Designing a nanobody against the endoribonuclease YbeY

YbeY is a bacterial endoribonuclease involved in ribosomal RNA maturation. The site addressed here combines an exposed strand edge with the helices and loops on either side of it.

Target sequence: MVIHHQYITLPYPEEKLLEIAEKIYRAEKISLRKKTNLILCSDYYIRKLNRQYRDIDKATDVLSFEIGDSDLMGEIYISLERAKVQAKRFGITYDDEIIRLFVHGMFHLQGYDHQDDKEREVMERKERKYIKL

Starting nanobody sequence: QVQLVESGGGSVQAGGSLRLSCAASGVTSNILVMGWFRQAPGKQREFVAAILLSRGRIYYADSVKGRFTITRDNAKNTMYLQMDSLKPEDTAVYYCNALQLRSNDSIKVYWGQGTQVTVSS

Predicted complex (target, then binder):
Amino acid sequence: MVIHHQYITLPYPEEKLLEIAEKIYRAEKISLRKKTNLILCSDYYIRKLNRQYRDIDKATDVLSFEIGDSDLMGEIYISLERAKVQAKRFGITYDDEIIRLFVHGMFHLQGYDHQDDKEREVMERKERKYIKL
Amino acid sequence: QVQLVESGGGSVQAGGSLRLSCAASGVTSNILVMGWFRQAPGKQREFVAAILLSRGRIYYADSVKGRFTITRDNAKNTMYLQMDSLKPEDTAVYYCNALQLRSNDSIKVYWGQGTQVTVSS
């Protein structure tokens, strides 16, 4: 996994994210050749992405681009500013919220989704193995 | 799923023209963006052009602006790249892609297999 920063200087739990990424790769039998790009960004940056790709002029907490290449699983964008606000609202730590969003994005990159209740239940069951919530 | 098939590649002399096509098939609802990338030998894949389907907004890389034109036929789910005033530097495998909205926070990226463009001096 490769971590990038876009217009953000907030702290984040790098060692935990790398450990969780390794656990997911092992448990889901993902080839070590497949990279995952994690982009930690601001509300400004992720709002710009939403405007460009989704024609929505709002910040969001996470956005996943599933690529499914032999060498690239995809990209996960997380707004650290949104994570900070959401952690307070949920009564959990900032680090735990970042981990939750990362795990959610990681399962999107593997093709899981939540368009109906059955899909959502399957995806959430997978996610619960790696998060405290 | 979406399948993308490029066509129209080939060999041409410098100053010539080619027209690439990218046909999309399968479950094509909620495609947000279609675009072109290229990869020359030993280089990273680079952006060429894209069209945002909601409002038809078009973007070009600076290196192709004024020479390449992207268009789309909505009825056929086909995107075209008209390439004029071709240079040897345009030699590459050209890939089309499409970005499909899957859920509120998930976009799936599809790639074609590519078509070779060779420009001789």

Every structure and outcome described here is computed, not measured. Residues are numbered sequentially along each chain, without an antibody numbering scheme.

The nanobody's third binding loop, CDR3, pairs its backbone with target Ser64 and Glu66. On one side lie target Tyr53, Arg54 and Asp55, which also meet CDR1 and CDR2. On the other lie target His104, His108, Asp113 and His114. Each design makes replacements in the template, meaning the best design so far, and is compared with it.

1. Q: What happens on changing asparagine 104 to tryptophan in CDR3? A: The calculation has no real preference, and the template stays. Tryptophan keeps the backbone hydrogen bond to target Arg54 and adds packing against target His114, while binder Leu32 loses touch with target Tyr53.

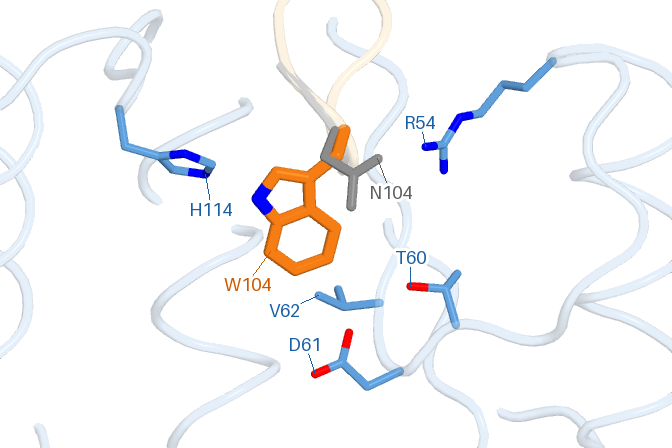
Asparagine 104 to tryptophan near target Arg54 and His114, with the old side chain gray, the new one orange and target residues blue. Only one of the repeated predictions is pictured each time, with dashes for its possible hydrogen bonds; some don't hold up in repeat predictions, and the text doesn't count them.

2. Q: What about arginine 102 to glycine, serine 103 to proline and asparagine 104 to aspartate, all in CDR3? A: The calculation strongly disfavors them and finds no reliable pose. In the template, Arg102 forms salt bridges with target Glu66 and Asp113, and Ser103 hydrogen-bonds to that same aspartate. Making the loop more negative near these acids may hurt, as may reshaping its backbone.

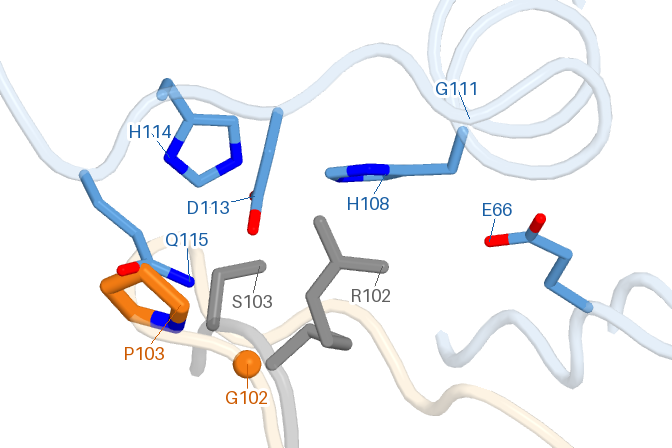
Arginine 102 to glycine and serine 103 to proline, laid onto the template's pose near target Glu66 and Asp113.

3. Q: How does CDR3 take serine 103 to alanine, asparagine 104 to aspartate and isoleucine 107 to asparagine? A: This design is strongly disfavored, and its placement is uncertain. Binder Ile107 normally rests against target Arg54, Leu63 and Phe65. Polar asparagine probably suits that largely greasy surface poorly, though the other replacements may contribute.

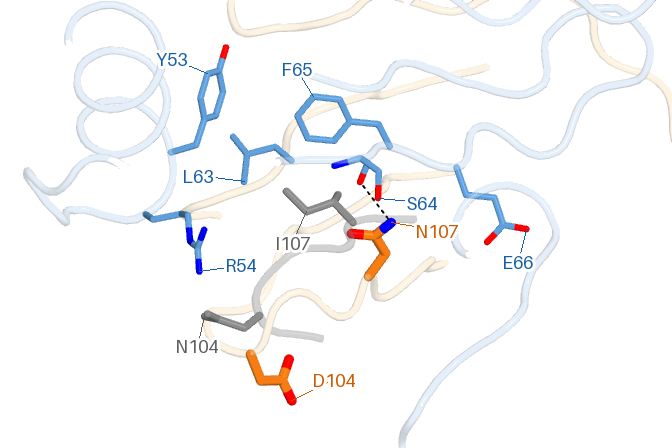
Isoleucine 107 to asparagine and asparagine 104 to aspartate, with target Arg54, Leu63 and Phe65.

4. Q: What follows from serine 54 to aspartate in CDR2 and leucine 99 to lysine in CDR3? A: The pair is disfavored, with no dependable pose. Binder Ser54 lies against target Asp55, where another acid could be repelled. Binder Leu99 covers target Tyr53 and Phe65, where a charge could be costly to bury.

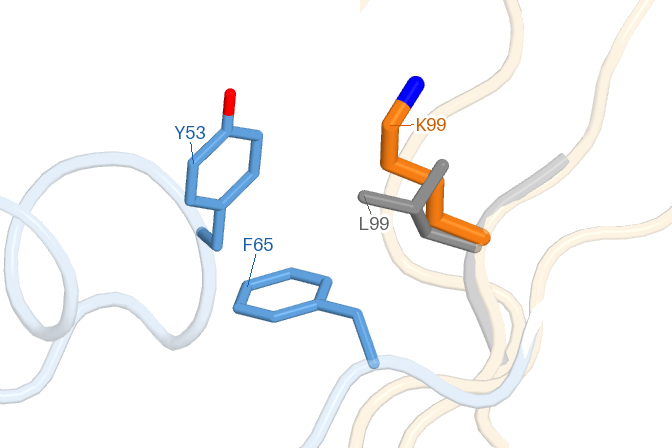
Leucine 99 to lysine, laid onto the template's pose beside target Tyr53 and Phe65.

5. Q: And leucine 99 to histidine with serine 103 to glutamine? A: The calculation strongly disfavors this design and cannot place it with confidence. Histidine brings polarity to the aromatic patch, and glutamine may be too long to copy serine's bond to target Asp113. Their effects cannot be separated.

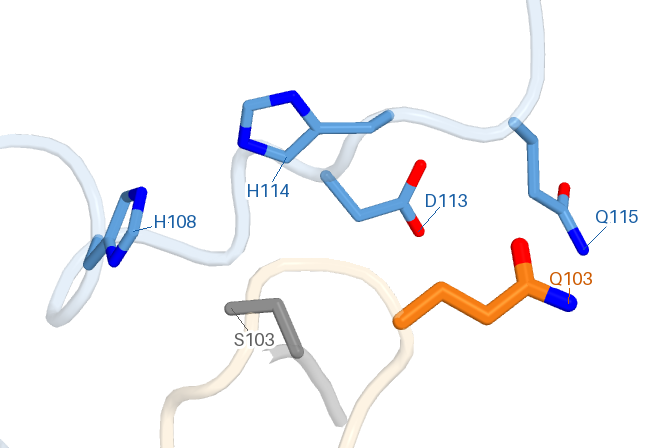
Serine 103 to glutamine near target Asp113 and His114.

6. Q: What comes of asparagine 30 to glycine in CDR1, isoleucine 58 to proline in CDR2 and aspartate 105 to glycine in CDR3? A: They are strongly disfavored, leaving the pose unresolved. Binder Asn30 and Ile58 have no consistent target contact, whereas Asp105 hydrogen-bonds to target His104, His108 and His114. Losing that network is a plausible cause, although proline could also disturb the nanobody's fold.

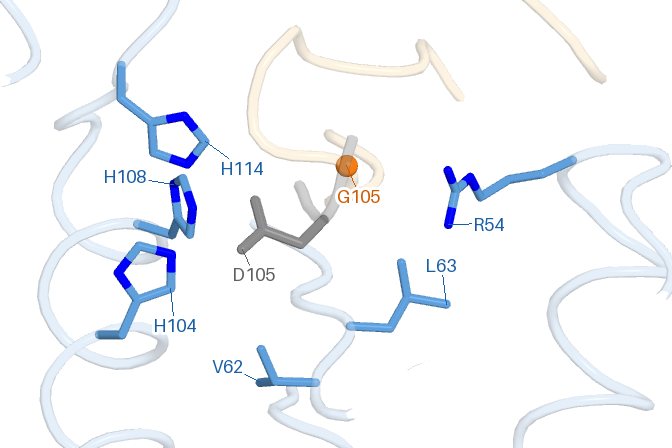
Aspartate 105 to glycine, laid onto the template's pose among target His104, His108 and His114.

7. Q: How do leucine 99 to valine, leucine 101 to proline and serine 103 to glycine fare? A: The combination is strongly disfavored, and no trustworthy pose emerges. In the template these residues meet target Tyr53 and Phe65, Arg54, and Asp113, respectively. Shorter side chains may fail to reach, and proline and glycine may alter the loop's shape.

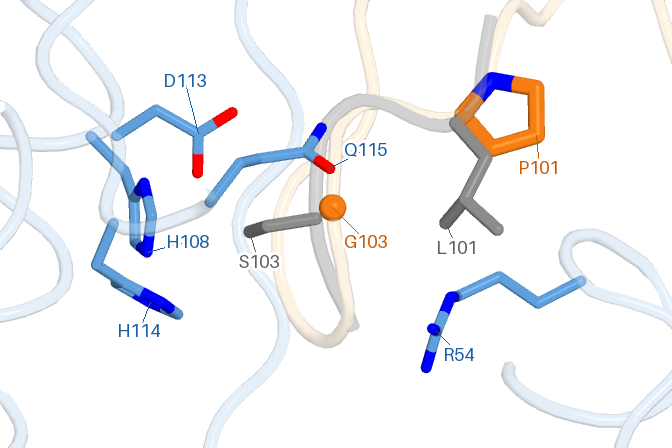
Serine 103 to glycine and leucine 101 to proline, with target Arg54 and Asp113.

8. Q: What is the effect of serine 103 to asparagine and isoleucine 107 to tryptophan? A: The calculation disfavors them. Asn103 still bonds to target Asp113, and Trp107 keeps the strand pairing while trading target Leu63 for Tyr53. However, binder Leu32 loses target Tyr53 and Arg54, and binder Asn104 loses its backbone bond to Arg54. The bulky ring may be displacing its neighbors.

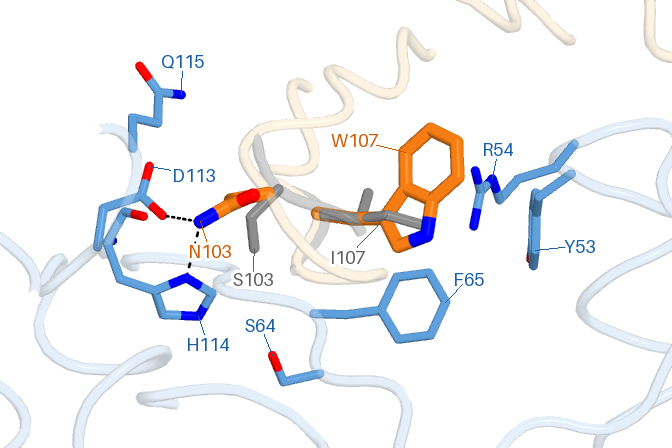
Isoleucine 107 to tryptophan and serine 103 to asparagine, with target Tyr53, Phe65 and Asp113.

9. Q: What about leucine 101 to arginine and serine 106 to tyrosine in CDR3? A: This design is favored and becomes the template. Ser106 touches only target His108, whereas tyrosine also lies against Asp113 and hydrogen-bonds to Glu66. Position 101 moves from target Arg54 to Ile56, and framework Trp111 gains a bond to the backbone of target Ile67. These gains apparently outweigh the salt bridges lost between binder Arg55 and target Asp55, and between binder Arg102 and target Glu66.

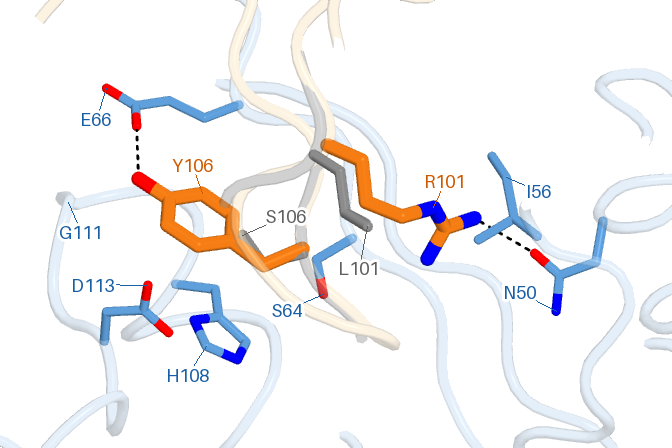
Serine 106 to tyrosine and leucine 101 to arginine, with target Ile56, Glu66, His108 and Asp113.

10. Q: What does serine 103 to asparagine do alone? A: The calculation favors it, so it is carried forward. The longer amide keeps the hydrogen bond to target Asp113 and also reaches His114. This suggests that tryptophan is the liability in design 8, although the templates differ.

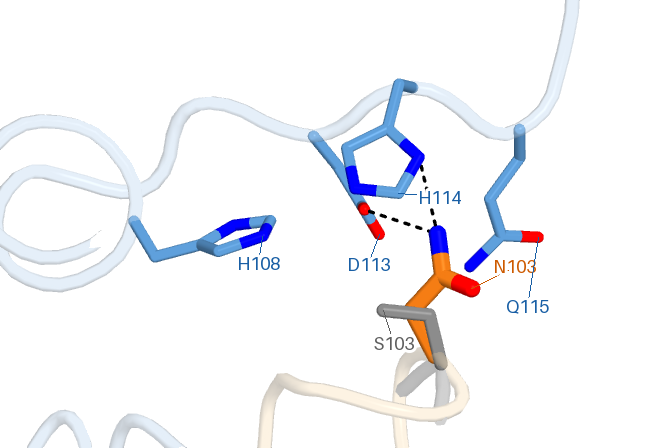
Serine 103 to asparagine beside target Asp113 and His114.

11. Q: How about valine 33 to isoleucine in CDR1 with tyrosine 106 to glycine? A: The pair is strongly disfavored, without a settled pose. Glycine removes the side chain that spans target Glu66, His108 and Asp113. That seems more serious than enlarging binder Val33 against target Tyr53, but neither replacement is isolated here.

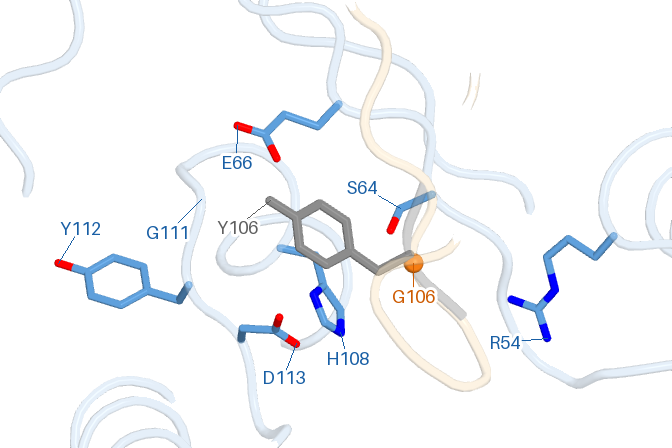
Tyrosine 106 to glycine near target Glu66, His108 and Asp113.

12. Q: What results from serine 54 to glutamine, leucine 99 to tyrosine and asparagine 103 to aspartate? A: It is roughly a tie, so the template stands. Binder Gln54 turns a marginal contact with target Asp55 into a hydrogen bond, and Tyr99 reaches target Phe65 as well as Tyr53. Asp103 keeps the bond to target His114, but now faces Asp113 with a like charge. Gains and losses may cancel.

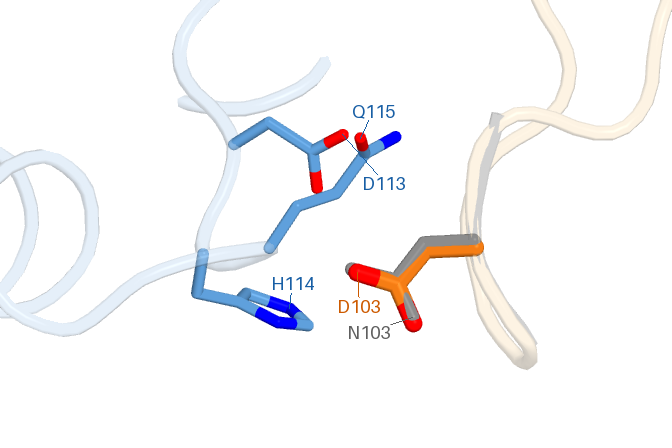
Asparagine 103 to aspartate beside target Asp113 and His114.

13. Q: And serine 54 to alanine, tyrosine 106 to threonine and isoleucine 107 to serine? A: The calculation strongly disfavors the set and leaves its position in doubt. Binder Ser54 only grazes the target. The likelier cost is shrinking both Tyr106 and Ile107, which cover the target surface around the paired strand.

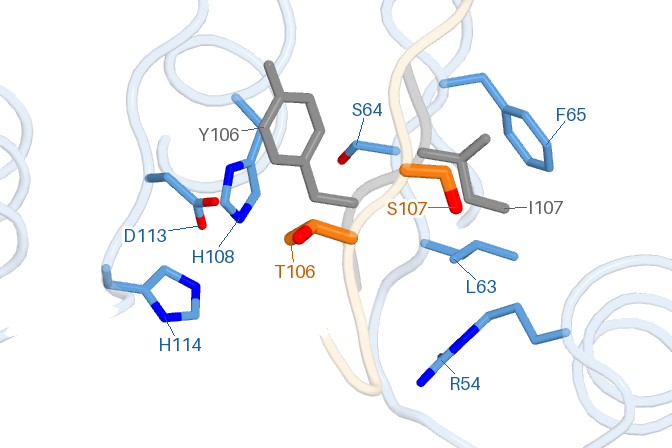
Tyrosine 106 to threonine and isoleucine 107 to serine, laid onto the template's pose near target Phe65 and His108.

14. Q: What happens with leucine 52 to isoleucine in CDR2? A: It is neither favored nor disfavored, and the template is unchanged. Leucine brushes target Gln52, while isoleucine brushes Gln52 and Tyr53. Such light contact fits the lack of effect.

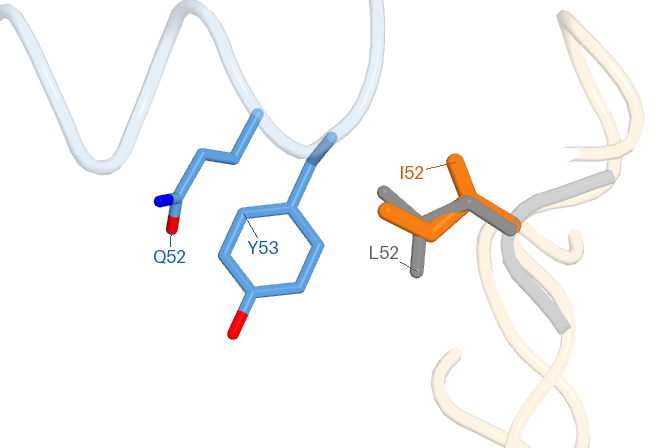
Leucine 52 to isoleucine near target Gln52 and Tyr53.

15. Q: How does tyrosine 106 to serine fare alone? A: This reversal is strongly disfavored. Serine keeps contact with target His108 but gives up Glu66 and Asp113. The bonds from binder Asn103 to target His114 and from binder Trp111 to target Ile67 also vanish, and a restored salt bridge from binder Arg102 to target Glu66 does not compensate. This isolates the value of Tyr106.

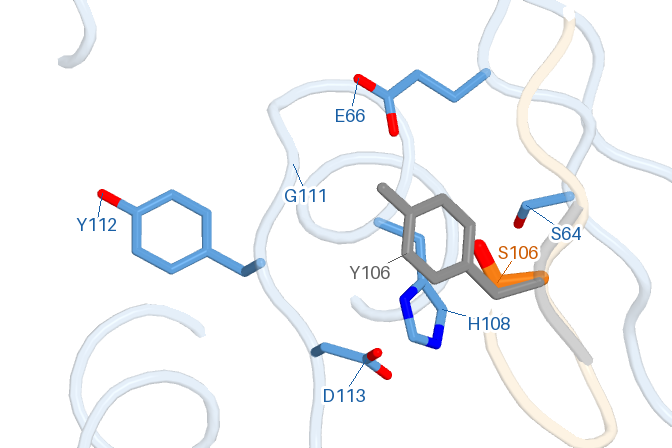
Tyrosine 106 to serine with target Glu66, His108 and Asp113.

16. Q: What if leucine 52 to isoleucine accompanies tyrosine 106 to serine? A: Again the calculation strongly disfavors the result. Binder Ile52 hardly meets target Gln52, Ser106 touches only target His108, and Trp111 loses its bond to the target backbone. Given designs 14 and 15, the missing tyrosine is the likely cause.

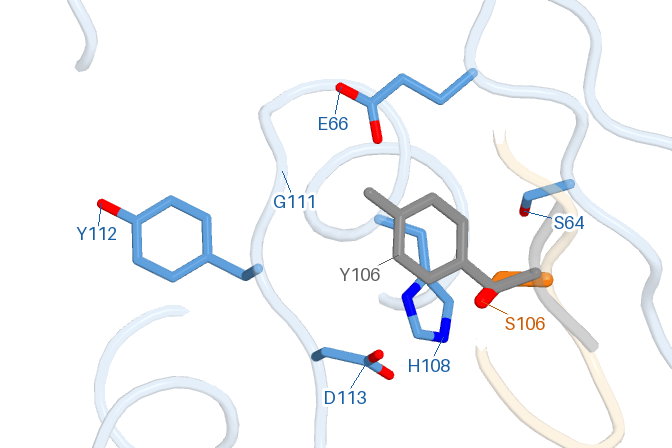
Tyrosine 106 to serine amid target Ser64, Glu66, His108 and Asp113.

17. Q: What comes of leucine 32 to isoleucine in CDR1 and tyrosine 106 to phenylalanine? A: They are disfavored. Ile32 keeps leucine's contacts with target Tyr53 and Arg54. Phenylalanine preserves the ring packing but cannot hydrogen-bond to target Glu66, and binder Asn103 loses its bond to target His114. The setback is smaller than with serine, suggesting that both ring and hydroxyl matter, though Ile32 may play a part.

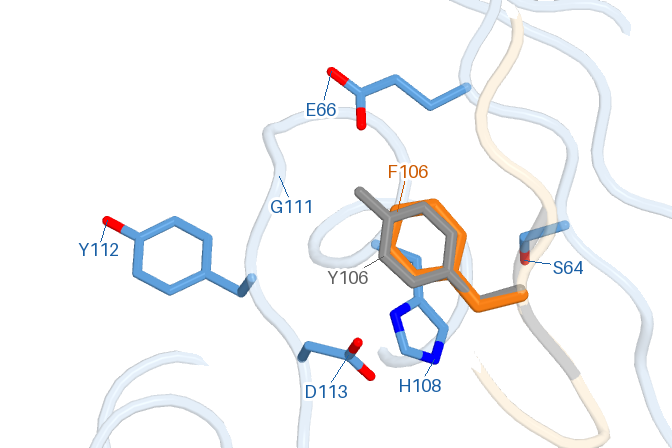
Tyrosine 106 to phenylalanine with target Ser64, Glu66, His108 and Asp113.

18. Q: How do valine 33 to alanine, leucine 52 to isoleucine and asparagine 104 to tryptophan fare together? A: The calculation favors them, making this the template. Trp104 exchanges asparagine's bonds to target Arg54 for packing against Thr60, Asp61 and His114. Ala33 withdraws from target Tyr53 as Ile52 settles against it. Binder Ser54 gains a bond to that tyrosine's backbone, and Arg101 bonds to target Asn50. Ile52 and Trp104 each make little difference alone on earlier templates, so the gain may come from Ala33 or from the combination.

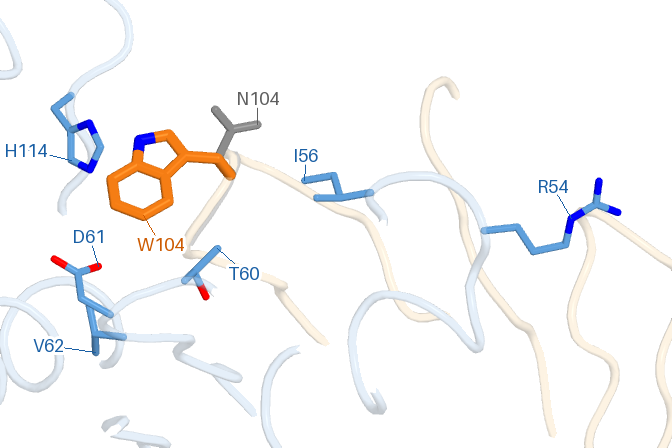
Asparagine 104 to tryptophan with target Arg54, Thr60, Asp61 and His114.

Design 18 is the best overall. It is strongly favored over the start, and its interface is predicted with confidence. It carries Ala33, Ile52, Arg101, Asn103, Trp104 and Tyr106.

Final nanobody sequence: QVQLVESGGGSVQAGGSLRLSCAASGVTSNILAMGWFRQAPGKQREFVAAIILSRGRIYYADSVKGRFTITRDNAKNTMYLQMDSLKPEDTAVYYCNALQRRNWDYIKVYWGQGTQVTVSS

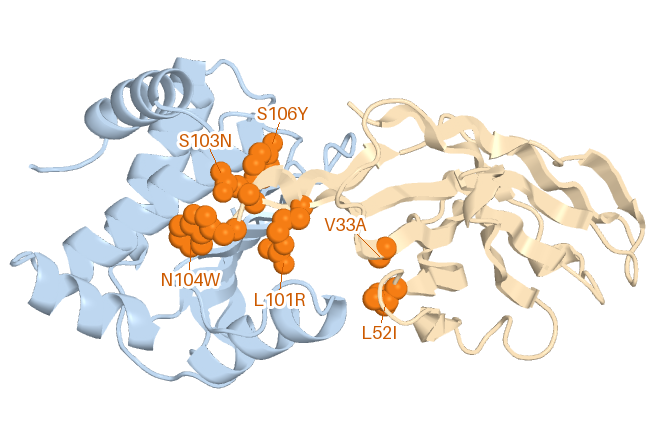
The whole final complex, with the target pale blue, the binder pale orange and side chains that differ from the start as orange spheres.

Against this target, the predictions favor a CDR3 whose positions 105, 107 and 109 pair with the backbone of target Ser64 and Glu66. The clearest side-chain preferences are tyrosine at 106, with its ring on target His108 and Asp113 and its hydroxyl toward Glu66, and asparagine at 103, bridging target Asp113 and His114.

With less certainty, because the replacements come in groups, they favor aspartate at 105 among the target histidines, isoleucine at 107 against target Phe65, and a sizeable hydrophobic residue at 99 on target Tyr53. Arginine at 101 fits, as does tryptophan at 104 alongside alanine at 33 and isoleucine at 52. The predictions argue against shrinking position 106, and they disfavor designs that put glycine or proline into the contacting stretch of CDR3, lysine or histidine at 99, or a polar or very bulky residue at 107.